# Nanobody mutants against an unannotated Actinomycetota protein

Target, an unannotated protein from Actinomycetota, possibly a single domain of it: MPGWRPLFVTDDEGTAGTLGDVASLRLFARAREIAGTGAADVPGATVDEVVAEAVRRFGPDFAELLASCRIWLNGEAVSGSTAVTDKDEVAVLPPVSGGCR

Starting nanobody, numbered sequentially along the chain: EVQLVESGGGLVQPGGSLRLSCAASGSIDNILQHAWYRQAPGKGRELVAGIRSNGRTTYADSVKGRFTISRDNAKNTLYLQMNSLRPEDTAVYYCAFLVRDDVTHRFYYYWGQGTLVTVSS

The two are predicted to dock like this:
Amino acid sequence: MPGWRPLFVTDDEGTAGTLGDVASLRLFARAREIAGTGAADVPGATVDEVVAEAVRRFGPDFAELLASCRIWLNGEAVSGSTAVTDKDEVAVLPPVSGGCR
Amino acid sequence: EVQLVESGGGLVQPGGSLRLSCAASGSIDNILQHAWYRQAPGKGRELVAGIRSNGRTTYADSVKGRFTISRDNAKNTLYLQMNSLRPEDTAVYYCAFLVRDDVTHRFYYYWGQGTLVTVSS
């Protein structure tokens, strides 16, 4: 949604999975366009948490794209419950576009 | 397929309260985030409140202290208690769920149809 403004949203305290670590998030193709960047440092203890934080940061258009995306951890498909550290790279990979016709 | 239906919107005077509900169809596993968004006329959709599976809540600065997000897992229902309503809160309110599919490992974001809240004298 072009009209969505990035907002700094202040968290209210709940139980946070804060590990002091941030994962490297890599964004390709349409995901990169929506996010306005190809890379970000995103906190999260699992792939699920990294994805949820990316949705909060990049907004609803990013969230809607996810259904067509693969999520890789260090180049491999993984379950969202997989643990993530600051040495890990999480990639958001939209499908290959139709290409040349 | 997940279907979300909002209710509880309406016309209310400034300073009043409303409680929005969002019911989800069926049994839904692996909900990572429940959220409320709103869209005022001519504006983009903005996050109002979210609650993650670990219980962490997030609120937009403009609603902190006035709105409370909660959920009832037994009823598959998400709530937004809105107190001290202001004309600026006038918008269509949407619930949204972020869900992971354990078979495909994909993430889906589901939206409700929206419920209108009008705050006017």
């Amino acid at each position: 949604m072009p009209g969505w403004r990035p907002l700094f949203v202040t968290d209210d305290e709940g139980t946070a999975g804060t590990l002091g670590d941030v994962a490297s998030l890599r964004l390709f193709a349409r995901a990169r366009e929506i996010a306005g960047t190809g890379a970000a440092d995103v906190p999260g203890a699992t792939v699920d948490e990294v994805v949820a934080e990316a949705v909060r940061r990049f907004g609803p258009d990013f969230a809607e794209l996810l259904a067509s995306c693969r999520i890789w951890l260090n180049g491999e498909a993984v379950s969202g419950s997989t643990a993530v550290t600051d040495k890990d790279e999480v990639a958001v990979l939209p499908p290959v576009s139709g290409g040349c016709r | 397929e997940v279907q979300l239906v909002e209710s509880g919107g309406g016309l209310v005077q400034p300073g009043g309260s409303l409680r929005l509900s969002c019911a989800a169809s069926g049994s839904i596993d692996n909900i990572l985030q429940h959220a409320w968004y709103r869209q005022a006329p001519g504006k983009g959709r903005e996050l109002v409140a979210g609650i993650r599976s670990n219980g962490r809540t997030t609120y937009a600065d403009s609603v902190k202290g006035r709105f409370t997000i909660s959920r009832d897992n037994a009823k598959n229902t998400l709530y937004l208690q809105m107190n001290s309503l202001r004309p600026e809160d006038t918008a269509v309110y949407y619930c949204a769920f972020l869900v992971r599919d354990d078979v495909t490992h994909r993430f889906y974001y589901y939206w409700g149809q929206g419920t209108l809240v009008t705050v006017s004298s």

Every structure here is predicted, and every binding outcome is computed from those structures rather than measured.

## CDR1 and CDR2

The first mutation, N30S, replaces a CDR1 asparagine that has no steady contact with the target. The mutant outperforms the starting nanobody in silico and becomes the working design. Ser30 makes no steady contact either, so the interface contacts do not explain the gain.

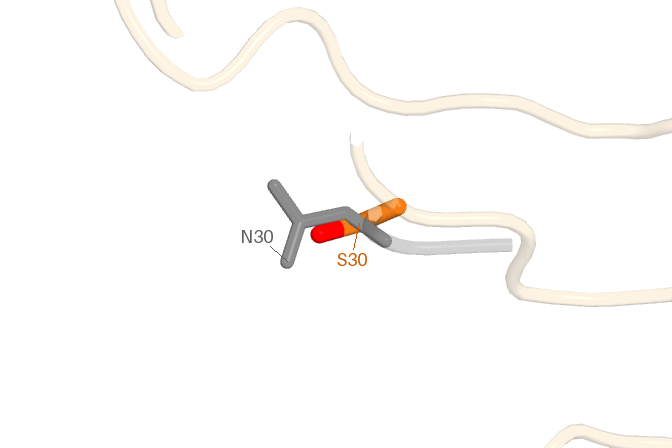
N30S, with no target residue near enough to draw; close-ups show the old side chain in gray, the new one in orange and target residues in blue. In every panel, a dashed line is a polar contact in that particular model; some don't hold up in repeat predictions, and the text doesn't count them.

T58R changes a CDR2 threonine that only grazes the target's Thr10, Asp11 and Arg56. This mutant scores below the working design and is dropped. Arg58 forms a salt bridge with the target's Glu53, but it also lies against the target's Arg56. Repulsion between the arginines probably costs more than the bridge returns.

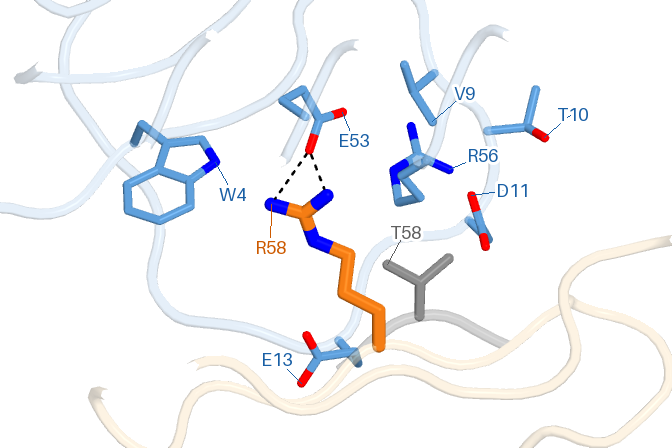
T58R with target residues including Thr10, Asp11, Glu53 and Arg56.

Next door, Y59F removes the hydroxyl from a tyrosine that brushes the target's Thr10. The prediction is about unchanged, and Tyr59 stays. Phe59 has no steady contact, which suggests that the original touch contributes little.

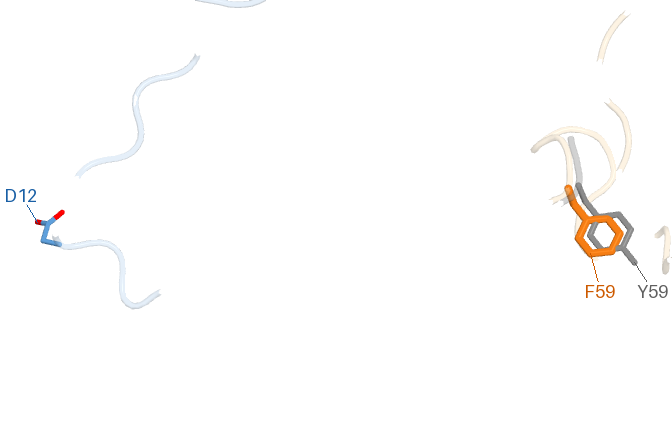
Y59F near the target's Asp12.

R52Q replaces a CDR2 arginine that packs against the target's Ala52 and Glu53, forms a salt bridge with Glu53 and sits close to the target's Arg56. The mutation is predicted to stabilize the complex and is carried forward. Gln52 keeps the packing on Ala52 and the pose shifts: the binder's Gln33 gains a hydrogen bond to the Ala52 backbone, while its Trp111 stops packing against the target's Glu64. As at position 58, a salt bridge to Glu53 seems a poor bargain when it brings a positive charge near Arg56.

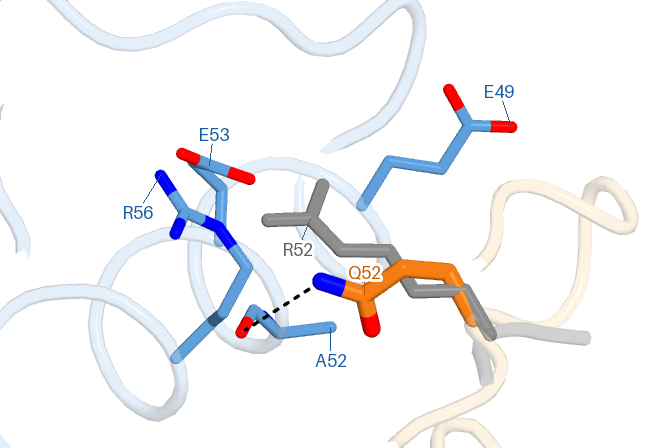
R52Q with the target's Glu49, Ala52, Glu53 and Arg56.

I31V shortens a CDR1 isoleucine that makes no lasting contact with the target. It scores level with the working design and is not kept. Although the pose shifts, Val31 also stays clear of the target, so the lost methyl group appears unimportant.

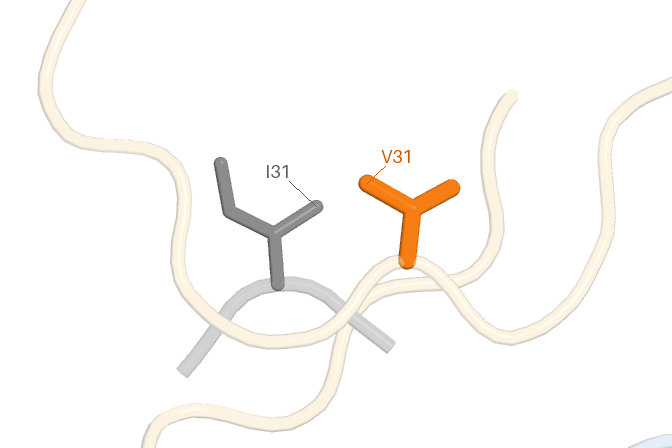
I31V, with no target residue close enough to be drawn.

## Around the target's Asp48

In CDR3, Arg100 packs against the target's Asp48 and Gly80 and forms a salt bridge with Asp48. R100W puts a tryptophan there. The result is a large predicted loss, and the mutant is discarded. No reliable pose emerges, so there are no new contacts to read, but a bulky neutral ring cannot supply the charge pairing that probably anchors this loop.

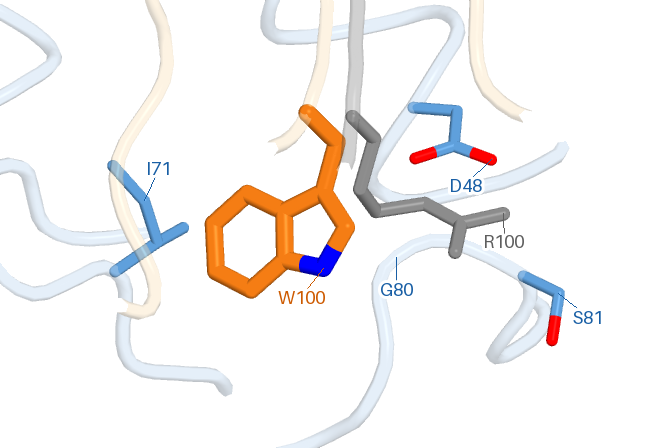
R100W overlaid on the working design's pose, with the target's Asp48, Ile71, Gly80 and Ser81.

L32E/L98P changes two leucines. Leu32 in CDR1 rests against the target's Asp48, and Leu98 in CDR3 covers Val51, Ala52 and Val55 on the same target helix. The double mutant underperforms badly in silico and is dropped. Its placement on the target is uncertain. Glutamate would bring like charge to Asp48, and proline could both remove hydrophobic packing and distort CDR3, but this mutant cannot separate the effects.

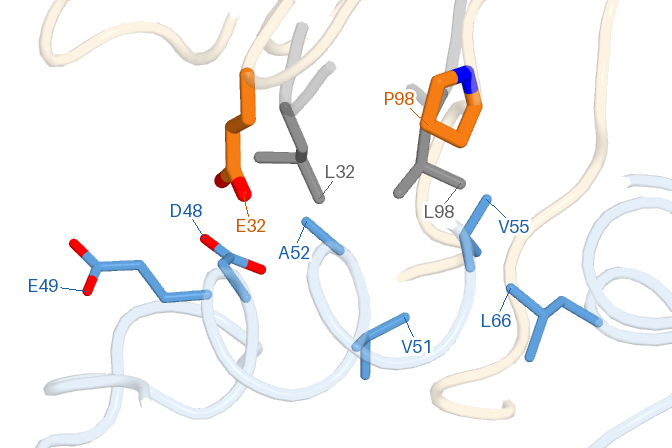
L32E/L98P laid onto the working design's pose, with target residues including Asp48, Val51, Ala52 and Val55.

L32E alone changes the leucine against Asp48 and leaves Leu98 in place. It scores far below the working design, so Leu32 stays. Again the model finds no dependable pose. The glutamate is therefore enough to cause a large loss, plausibly through repulsion from the target's Asp48 and nearby Glu49. The effect of L98P by itself remains unknown.

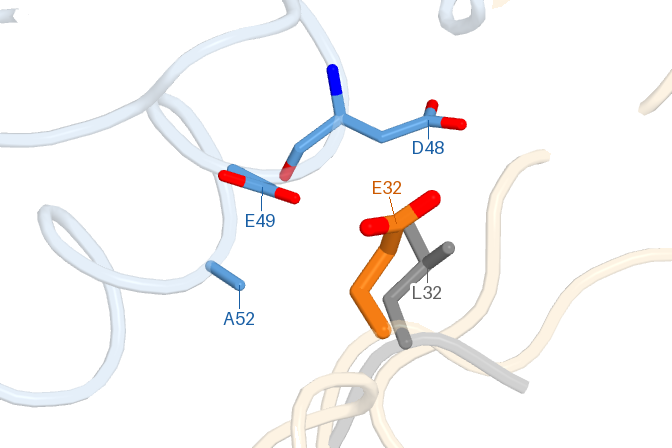
L32E superimposed on the working design's pose, beside the target's Asp48, Glu49 and Ala52.

## CDR3 and the edge of CDR2

R106F replaces a CDR3 arginine that hydrogen-bonds to the backbone of the target's Ala67 and Cys69. There is no clear predicted gain or loss, and Arg106 is retained. In a shifted pose, Phe106 packs against those same residues, so nonpolar contact may make up for the missing hydrogen bonds.

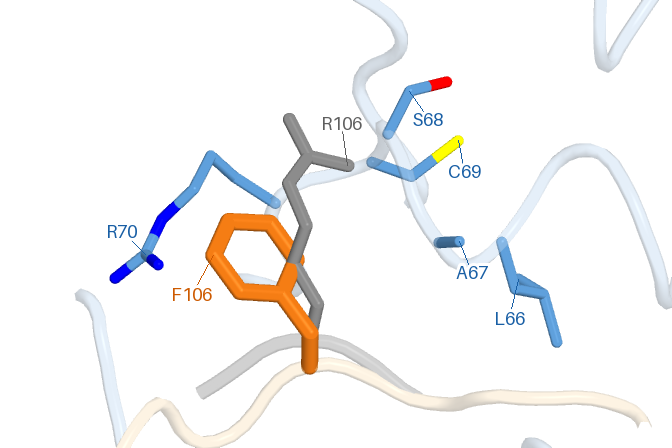
R106F beside the target's Leu66, Ala67, Ser68, Cys69 and Arg70.

N54S shortens a CDR2 asparagine that lightly touches the target's Glu49. The mutant performs about as well as the working design in silico and is set aside. Ser54 has no steady contact, and the binder's Gln52 loses its packing on the target's Ala52. Neither contact appears to carry much weight.

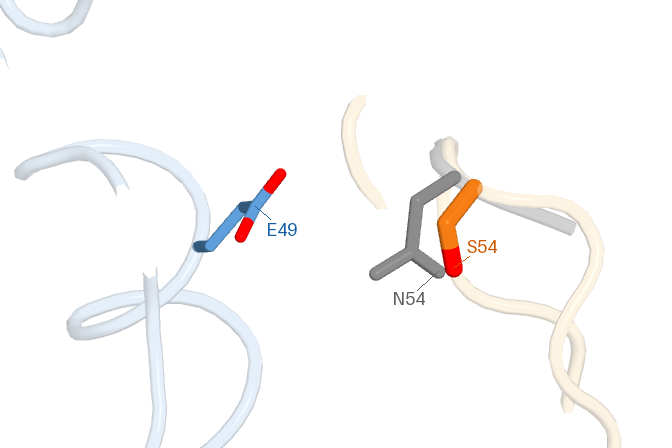
N54S next to the target's Glu49.

R100K keeps the positive charge at the position that pairs with the target's Asp48 and packs against Gly80. It is predicted to destabilize the complex and is not adopted. Lys100 retains the salt bridge and the packing on Asp48, but the Gly80 contact disappears and the pose shifts. Charge seems to be only part of the requirement, with arginine's longer reach and flat guanidinium group probably supplying the rest.

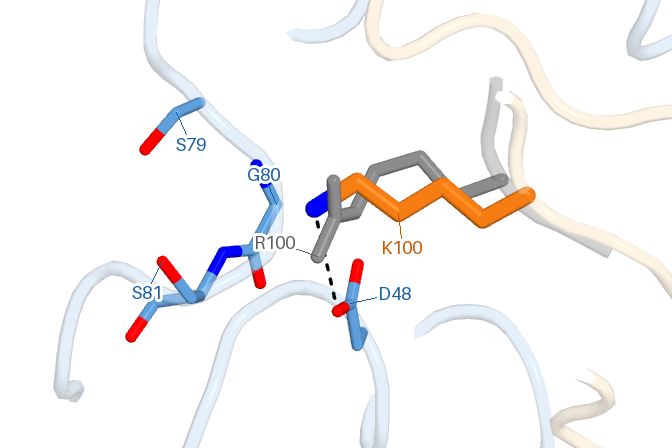
R100K with the target's Asp48, Ser79, Gly80 and Ser81.

F107L alters a CDR3 phenylalanine whose ring sits among the target's Asp48, Val51, Leu66 and Ile71, and whose backbone hydrogen-bonds to that of Ala67. The mutant underperforms in silico, and Phe107 stays. Leu107 keeps the backbone bond and the packing on Val51 and Leu66, but no longer reaches Asp48 or Ile71. The binder's Leu98 and His105 also lose their packing on the target's Val55 and Ser79, respectively. Leucine is probably too small to fill this largely hydrophobic pocket.

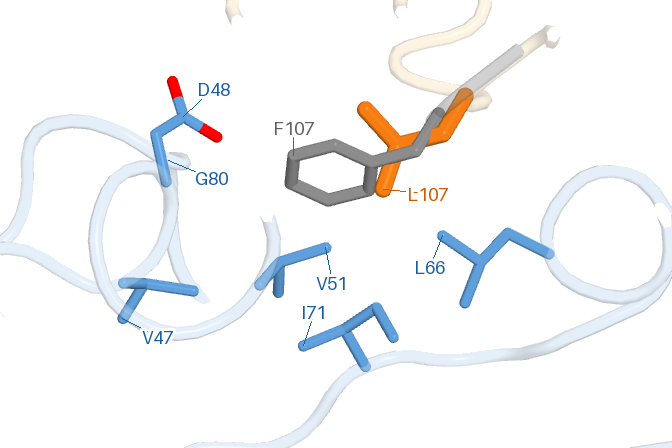
F107L among the target's Val47, Asp48, Val51, Leu66, Ile71 and Gly80.

R106T puts a small polar residue in place of the arginine that bonds to the target backbone at Ala67 and Cys69. It scores on a par with the working design and is not kept. Thr106 simply packs against Ala67. Since both threonine and phenylalanine are tolerated, the arginine's hydrogen bonds look dispensable.

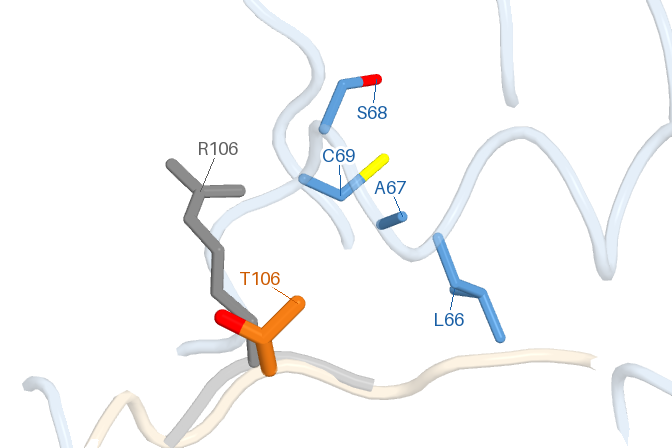
R106T beside the target's Leu66, Ala67, Ser68 and Cys69.

R100F tries a smaller aromatic ring than tryptophan in place of the arginine that meets the target's Asp48 and Gly80. The mutation is predicted to destabilize the complex severely and is rejected. The pose is too uncertain to assign contacts. Both aromatics fare much worse than lysine, which supports a need for positive charge facing Asp48.

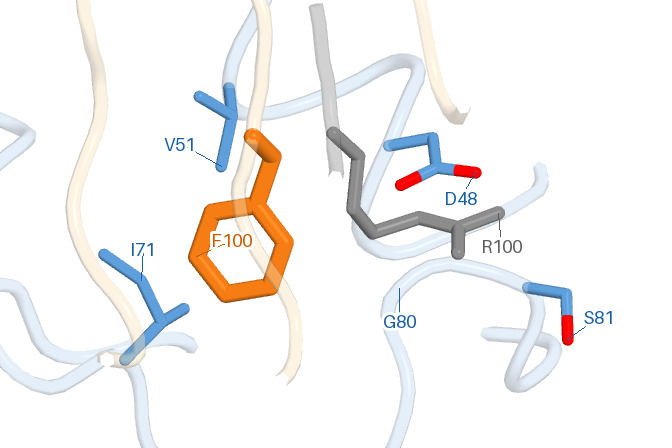
R100F placed on the working design's pose, with target residues including Asp48, Ile71 and Gly80.

R106Y/Y109W changes the arginine bonded to the target's Ala67 and Cys69 backbone, together with a CDR3 tyrosine that packs against the target's Val55 and Ala63. This pair brings a large predicted loss and is dropped. No trustworthy pose is obtained. The tolerance of phenylalanine at 106 makes crowding by Trp109 a reasonable suspicion, but neither mutation is tested alone.

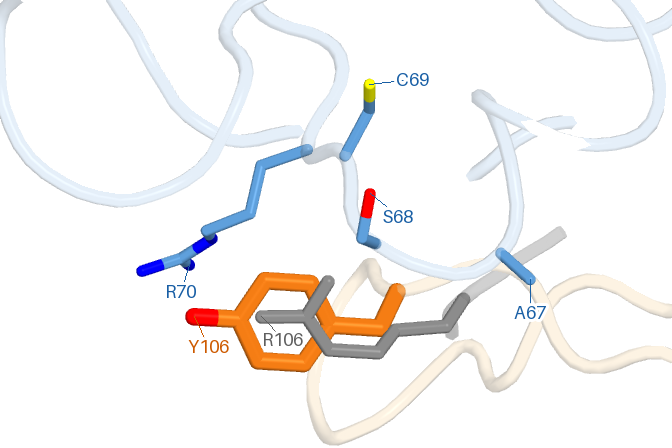
R106Y with the target's Ala67, Ser68, Cys69 and Arg70.

## The target's helical face and adjoining pocket

Q33W/F107Y combines changes in CDR1 and CDR3. Gln33 hydrogen-bonds to the backbone of the target's Ala52, while Phe107 occupies the pocket formed by the target's Asp48, Val51, Leu66 and Ile71. The mutant scores above the working design and takes its place. Trp33 trades the hydrogen bond for packing against the target's Val55 and Arg56. Tyr107 hydrogen-bonds to Asp48 while keeping the packing on Val51, Leu66 and Ile71 and the backbone bond to Ala67. Elsewhere, the binder's Tyr109 gains contact with the target's Pro60, and its Leu98 loses contact with Ala52. A broad ring over the helix and a hydroxyl at the pocket's acidic rim could each help, but the gain belongs to the pair.

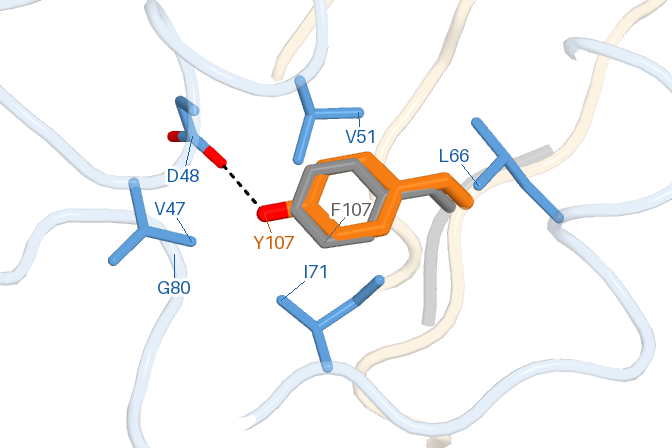
F107Y with target residues including Asp48, Val51, Leu66 and Ile71.

R100W is now made in this new background, where Arg100 still forms its salt bridge with the target's Asp48 and packs against Gly80. It underperforms by a wide margin in silico, so the arginine remains. This time contacts can be read: Trp100 lies against the target's Ser79 and Gly80 and no longer engages Asp48. That packing apparently cannot replace the salt bridge, even with Tyr107 available as a partner for the aspartate.

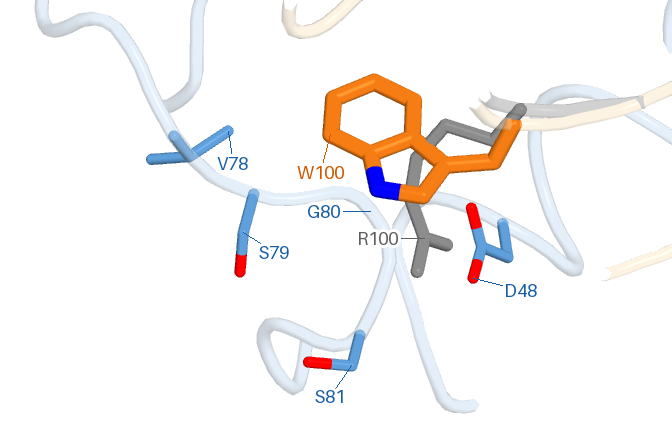
R100W with the target's Asp48, Val78, Ser79, Gly80 and Ser81.

Q52L replaces the CDR2 glutamine, which in the working design now hydrogen-bonds to the target's Glu53. The predicted stability of the complex barely moves, and Gln52 is kept. Leu52 packs against the target's Ala52 and Glu53, while the binder's Leu98 and Tyr107 regain packing on Ala52 and Asp48, respectively. Polar and nonpolar residues serve about equally, consistent with the earlier gain here coming from removal of the positive charge.

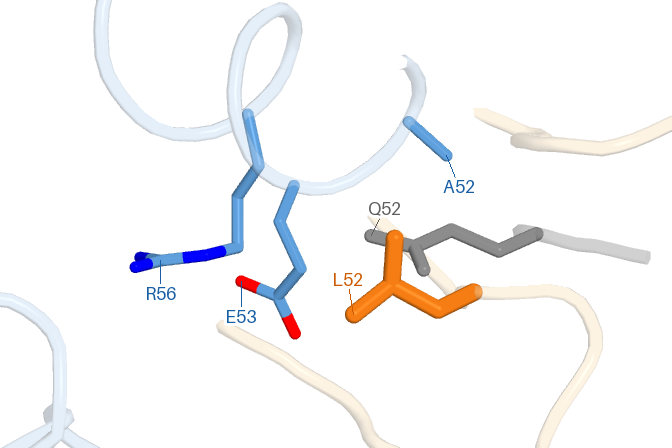
Q52L facing the target's Ala52, Glu53 and Arg56.

Y109L shrinks the CDR3 tyrosine that spans the target's Val55, Pro60, Ala63 and Glu64. The mutant scores about even with the working design and is not carried forward. Leu109 loses Val55 but keeps the other contacts, suggesting that this patch needs hydrophobic cover without requiring an aromatic ring.

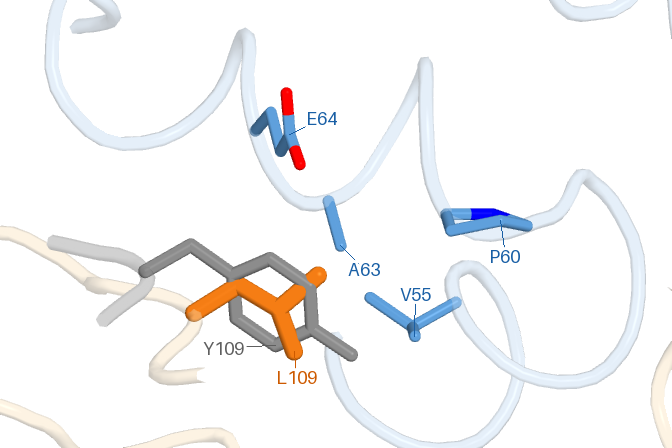
Y109L against the target's Val55, Pro60, Ala63 and Glu64.

## What the predictions favor

The best design carries N30S/Q33W/R52Q/F107Y. It scores far above the starting nanobody, and its interface is predicted with confidence.

Final sequence: EVQLVESGGGLVQPGGSLRLSCAASGSIDSILWHAWYRQAPGKGRELVAGIQSNGRTTYADSVKGRFTISRDNAKNTLYLQMNSLRPEDTAVYYCAFLVRDDVTHRYYYYWGQGTLVTVSS

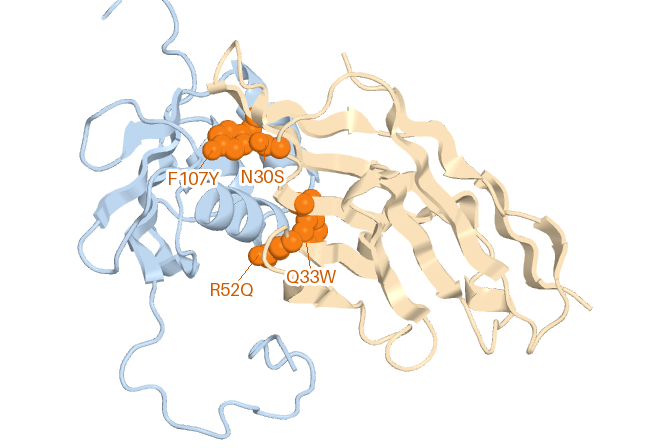
The final complex, with the target in pale blue, the binder in pale orange and side chains that differ from the start as orange spheres.

The predictions favor a binder built around the target's Asp48 and the pocket beside it. Binder position 100 needs arginine, which pairs with Asp48 and reaches Gly80. Position 107 favors an aromatic ring against Val51, Leu66 and Ile71, with a backbone hydrogen bond to Ala67. Leucine suits position 32, next to Asp48.

Across the target's helices, the best model has hydrophobic cover from the binder's Trp33, Leu98 and Tyr109 around Val55, and from framework Tyr37 and Trp111 on Pro60, though the framework residues are untested. Trp33 and Tyr107 are supported only as a pair. Position 52 favors a neutral residue, either glutamine or leucine. Position 109 accepts leucine, and 106 accepts phenylalanine or threonine.

The predictions argue against an acidic residue at 32, aromatics or lysine at 100, a smaller side chain such as leucine at 107, and the R106Y/Y109W combination. They also disfavor arginine at 52 or 58, where reaching the target's Glu53 brings positive charge close to its Arg56.